User: What chemical problem does this site on the HicA-like toxin pose for a nanobody?

Target: MPKRTEVIKKIEKAAKAHHMSFTIKRRGSNHDIYTLDGLMVPVGRHVEFTQRYAETVYKECETKLGKGWWR

Starting nanobody: EVQLVESGGGLVQPGGSLRLSCAASGYTGSYLFMGWYRQAPGKGREFVAAIFDDGVTEYADSVKGRFTISRDNSKNTVYLQMNSLRAEDTAVYYCAANPLIPEPKTYWGQGTQVTVSS

Here is the predicted structure of the unmutated complex.
Amino acid sequence: MPKRTEVIKKIEKAAKAHHMSFTIKRRGSNHDIYTLDGLMVPVGRHVEFTQRYAETVYKECETKLGKGWWR
Amino acid sequence: EVQLVESGGGLVQPGGSLRLSCAASGYTGSYLFMGWYRQAPGKGREFVAAIFDDGVTEYADSVKGRFTISRDNSKNTVYLQMNSLRAEDTAVYYCAANPLIPEPKTYWGQGTQVTVSS
């Protein structure tokens, strides 16, 4: 199962390849909100990072990184 | 499943005003955020404004001072008051909402057209 840090790094690497930033925008009590070239991407802090959860986060990035980018 | 229905778009002259509404259904809990994005022809979808579960609002620099986001008492409807409209505000405006629980998924409306032209 992917770790939270691995999910974030994968998105960061793909964003860099597309000349976009992926940076934390807002920290909340149970989640962080990252921005990916203006797109808000919530990432949980106190949830188990199952493969399904990781894929949901990756799919949130598809409008900026491309359909299927994470496969 | 969350469904979002936008309304309030239209044709308006520069300097005019419009108010967009977005009604959410299919979820009874709180949303992490509700907000608005827009997409002009040939451009990517860009952030406009959001209201978070704690009531904090955020705006893109290009709309600060002209647009105001608000939410009704039910927290299922969000509004975008757009004042001092400019030609560059012409776009399809999409409502977005993210309930986060159970999963971090953003739901999108089908969009409403805003056209600012003389």

Model: It mixes oily and charged surfaces. The target's Ile33, Leu39, Met40 and Pro42 form a hydrophobic patch, while its Lys25, Arg26, Glu60 and histidines need polar partners if they are buried. All structures here are models, and every binding outcome is a prediction drawn from them. Numbering is sequential along each chain, with no antibody scheme.

User: What happens with F33R and D54E?

Model: This mutant underperforms the starting design in silico. In CDR1, Phe33 rests on the target's Met40 and Pro42; in CDR2, Asp54 forms a salt bridge with its Arg26. The mutant cannot be placed reliably. A charge on the oily patch may be costly, but the two mutations cannot be separated.

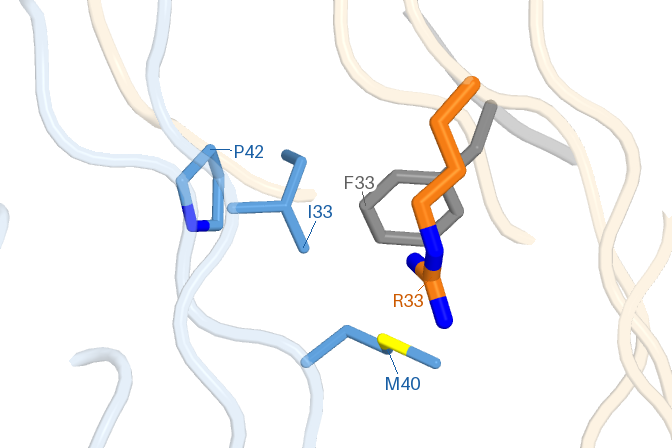
F33R near the target's Ile33, Met40 and Pro42, with the old side chain gray, the new one orange and target residues blue. Each close-up shows one of several predicted models, with close polar atoms joined by dashes; some don't hold up in repeat predictions, and the text doesn't count them.

User: And V56S with T106I?

Model: Computed binding goes down, so the starting sequence remains the working design. CDR2's Val56 only grazes the target's Arg26, while CDR3's Thr106 hydrogen-bonds to its Glu60 through backbone and side chain. Isoleucine lacks that hydroxyl, a possible cost, though neither mutation is isolated and the mutant's pose is uncertain.

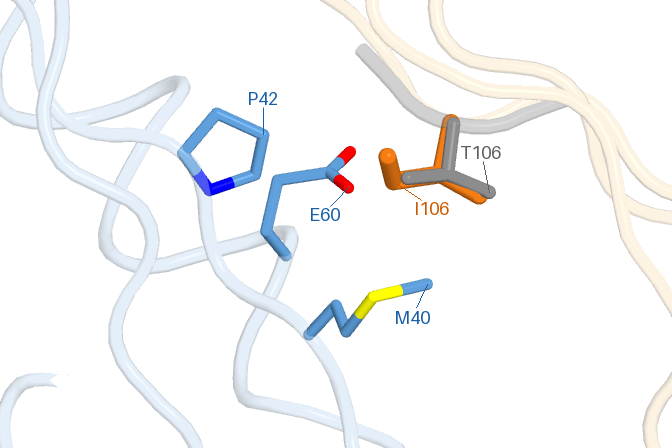
T106I laid onto the earlier pose, with the target's Met40, Pro42 and Glu60.

User: What about L32Q in CDR1?

Model: It outperforms the working design in silico and replaces it. Leu32 lies against the target's His31, Ile33 and Pro42. Glutamine keeps the first two contacts and adds a hydrogen bond to His31, while the binder's Asn98 picks up Pro42. An amide probably suits this border between polar and oily surface.

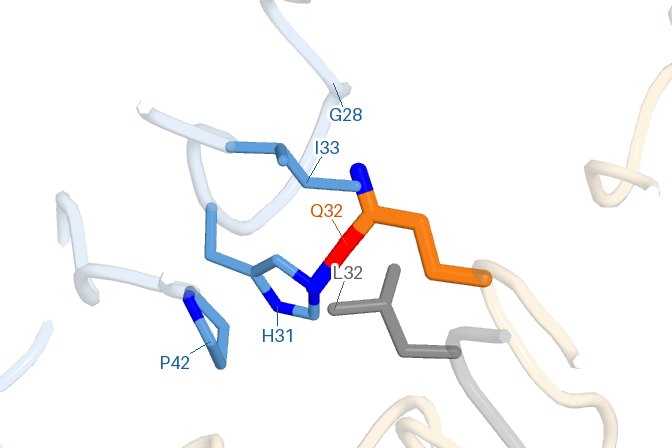
L32Q with the target's Gly28, His31, Ile33 and Pro42.

User: How do F33Y and T57L fare?

Model: Computed binding goes up, and both are carried forward. Tyr33 covers the target's Ile33 and Met40 just as phenylalanine does, and CDR2 position 57 makes no lasting contact with either side chain. The contacts neither explain the gain nor show which mutation supplies it.

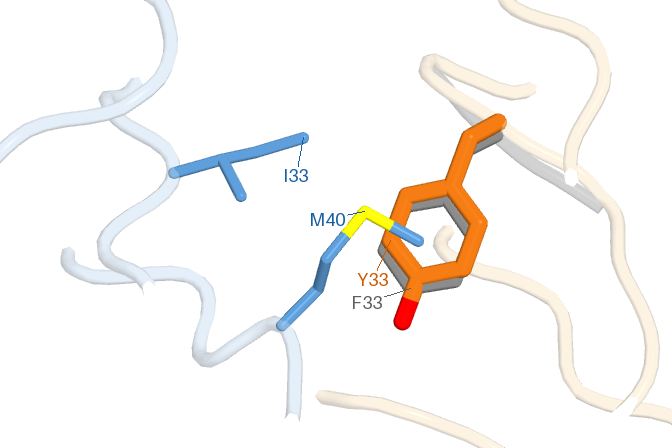
F33Y beside the target's Ile33 and Met40.

User: What if Q32L puts leucine back?

Model: The mutant underperforms in silico by a wide margin. Leucine regains the target's Pro42 but cannot hydrogen-bond to His31, and the binder's Asn98 also loses its bond to that histidine. This suggests Gln32 supports a small polar network.

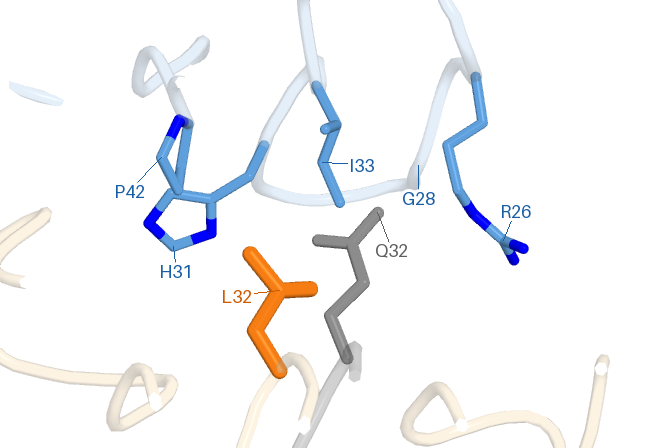
Q32L with the target's His31, Ile33 and Pro42.

User: And Q32L together with E58L?

Model: Computed binding drops sharply. The binder's hydrogen bonds to the target's His31 from Gln32 and Asn98 disappear, CDR2's Glu58 trades its salt bridge with the target's Lys25 for simple packing, and the pose shifts. Q32L is costly alone, so the share due to E58L is unclear.

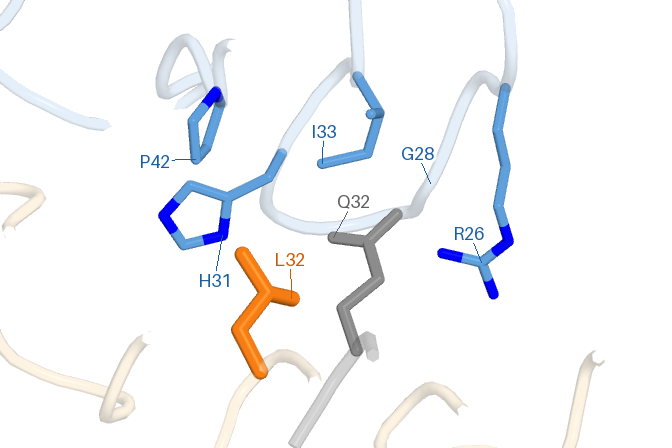
Q32L in the double mutant, near the target's His31, Ile33 and Pro42.

User: What does E58L do with N98H?

Model: This pair heavily underperforms the working design in silico. The salt bridge to the target's Lys25 is again lost. In CDR3, His98 keeps asparagine's hydrogen bond to the target's His31 and its contact with Pro42, but neighbouring contacts rearrange. Even new backbone hydrogen bonds to His31 evidently do not compensate.

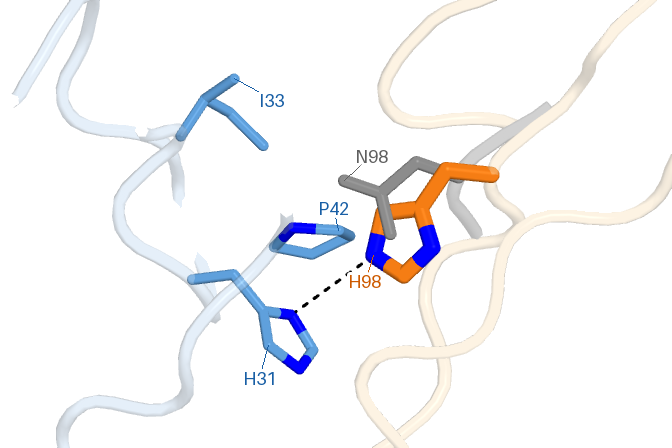
N98H in the double mutant, with the target's His31, Ile33 and Pro42.

User: And N98H alone?

Model: Computed binding goes far down. Asn98 touches both His31 and Pro42 on the target; here histidine keeps only Pro42. Since the previous mutant retains the hydrogen bond and also suffers, the bulkier ring may simply fit this spot poorly.

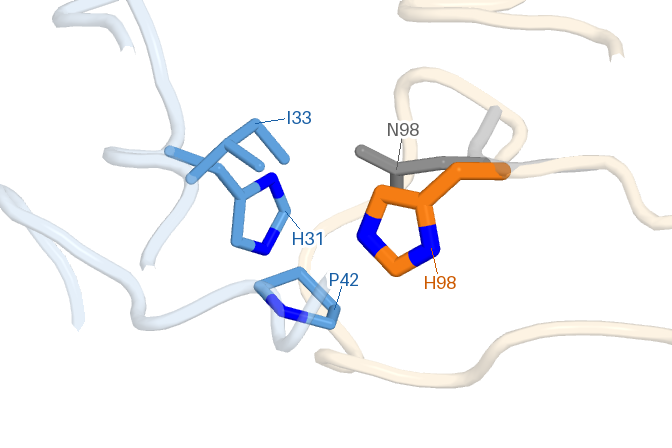
N98H with the target's His31, Ile33 and Pro42.

User: What about E58L alone?

Model: It underperforms in silico, though less severely than those combinations. Leucine still touches the target's Lys25 but cannot pair with its charge, so the lost salt bridge is the likely cost.

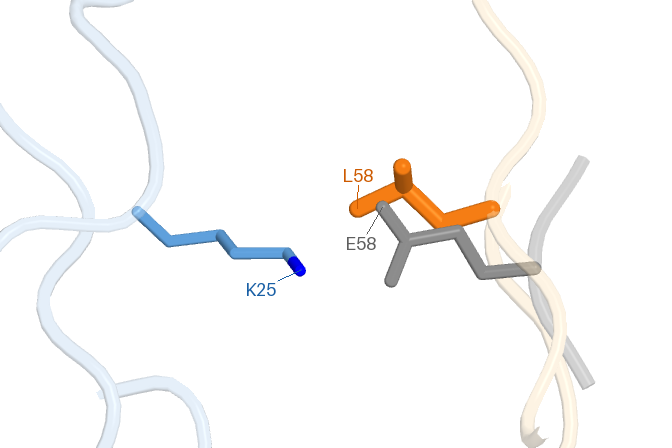
E58L beside the target's Lys25.

User: What does P99L do in CDR3?

Model: Computed binding falls steeply. Pro99 only brushes the target's His31, and leucine makes no persistent contact, so contacts explain little. Proline restricts the backbone and may hold this loop in a useful shape.

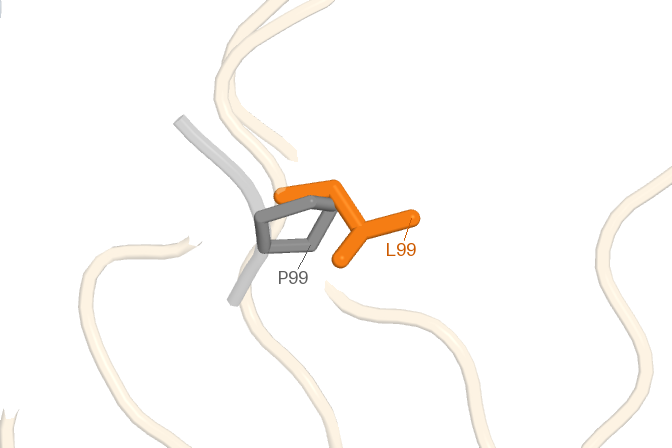
P99L, with no target residue close enough to be drawn.

User: And Y33N?

Model: In silico, it underperforms by a large margin, with no dependable pose. Tyr33 spreads its ring over the target's Ile33 and Met40, a surface that small, polar asparagine probably cannot cover.

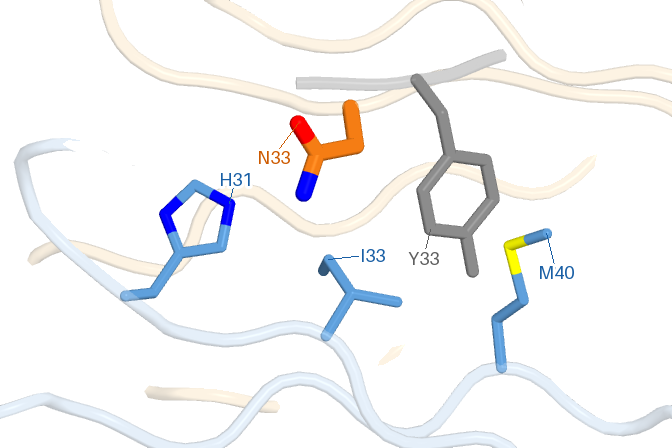
Y33N near the target's His31, Ile33 and Met40.

User: How about E58L combined with P99L?

Model: Computed binding goes down greatly, and the complex cannot be modelled with confidence. The mutant gives up both the partner for the target's Lys25 and the CDR3 proline, each an unfavorable change alone.

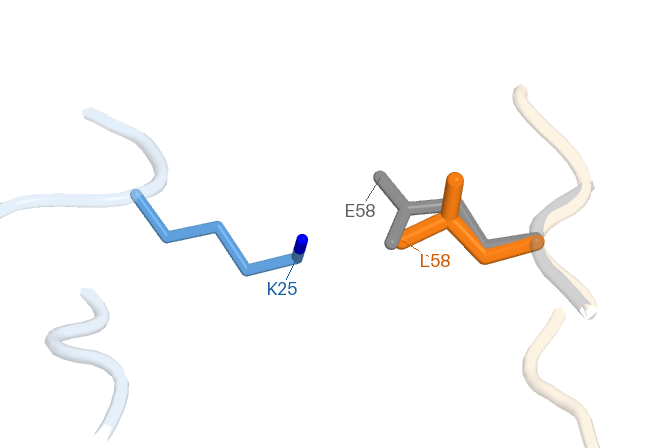
E58L laid onto the earlier pose, beside the target's Lys25.

User: And Q32L with P99L?

Model: This mutant strongly underperforms in silico, and its placement is uncertain. Gln32 bonds to the target's His31 and Pro99 skims it. Losing either is already costly, and two leucines offer that histidine no polar side chain.

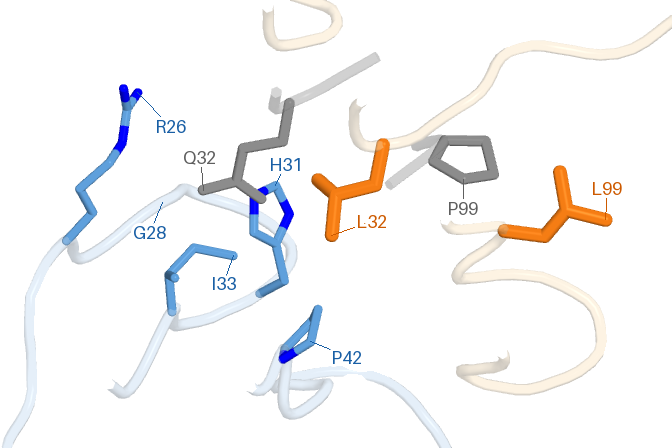
Q32L and P99L, with the target's His31, Ile33 and Pro42.

User: What happens with F52E in CDR2?

Model: There is a large drop in computed binding. Phe52 lies across the target's Arg26, Ile33 and Met40. Glutamate could in principle pair with the arginine, but probably suits the two oily residues poorly; no reliable pose emerges.

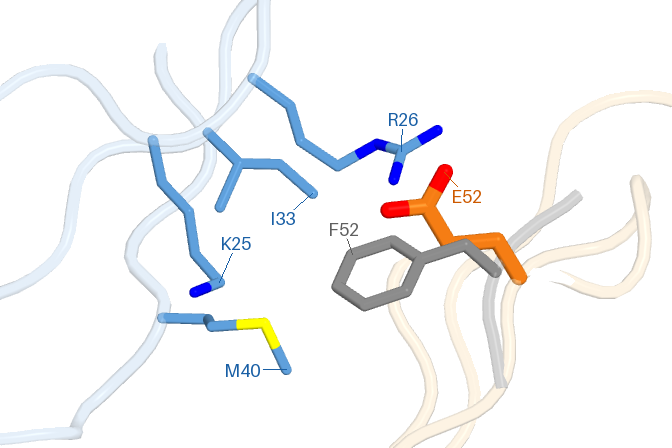
F52E laid onto the earlier pose, with the target's Lys25, Arg26, Ile33 and Met40.

User: And F52I?

Model: It too underperforms heavily in silico, without a trustworthy pose. Hydrophobicity alone therefore seems insufficient. A broad, flat ring may be needed to reach both Arg26 and Met40 on the target.

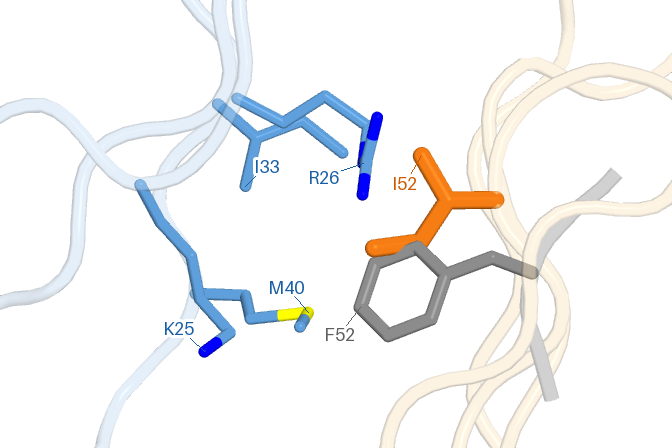
F52I with the target's Lys25, Arg26, Ile33 and Met40.

User: What about P102D in CDR3?

Model: Computed binding goes up, and the mutation joins the working design. Pro102 has only a glancing contact with the target's Val47. Aspartate instead sits against its His46 and hydrogen-bonds to it, probably giving the loop an additional polar anchor.

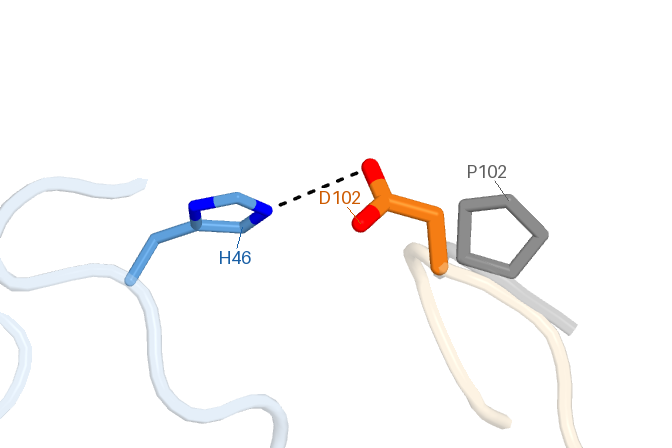
P102D beside the target's His46.

User: Which design is best overall?

Model: The one carrying L32Q, F33Y, T57L and P102D. It far outperforms the start in silico, with a confidently predicted interface.

Final nanobody: EVQLVESGGGLVQPGGSLRLSCAASGYTGSYQYMGWYRQAPGKGREFVAAIFDDGVLEYADSVKGRFTISRDNSKNTVYLQMNSLRAEDTAVYYCAANPLIDEPKTYWGQGTQVTVSS

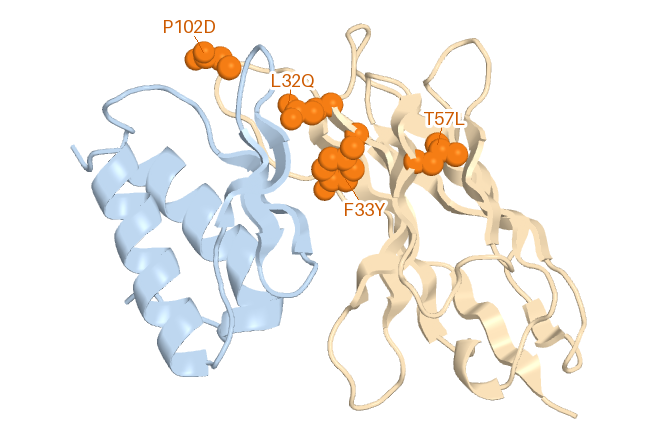
The whole final complex, with the target pale blue, the binder pale orange and side chains that differ from the start as orange spheres.

User: So what does this target want from a binder?

Model: The predictions favor an aromatic centre with matched polar partners around it. Rings at binder positions 33 and 52 cover the target's Ile33, Met40 and Arg26. Framework residues Tyr37, Phe47 and Trp108 add contacts with its Leu39 and Met40, and the binder's Pro104 meets its Pro42 and Tyr53, though these four are untested.

At the edges, the predictions favor the amides Gln32 and Asn98 for the target's His31, Asp102 for its His46 and Glu58 for its Lys25. Asp54 pairs with the target's Arg26 and Thr106 with its Glu60, but neither is tested alone. Pro99 appears worth keeping for loop shape.

They disfavor replacing either central ring with a nonaromatic side chain, putting leucine at 32, 58 or 99, and enlarging Asn98 to histidine.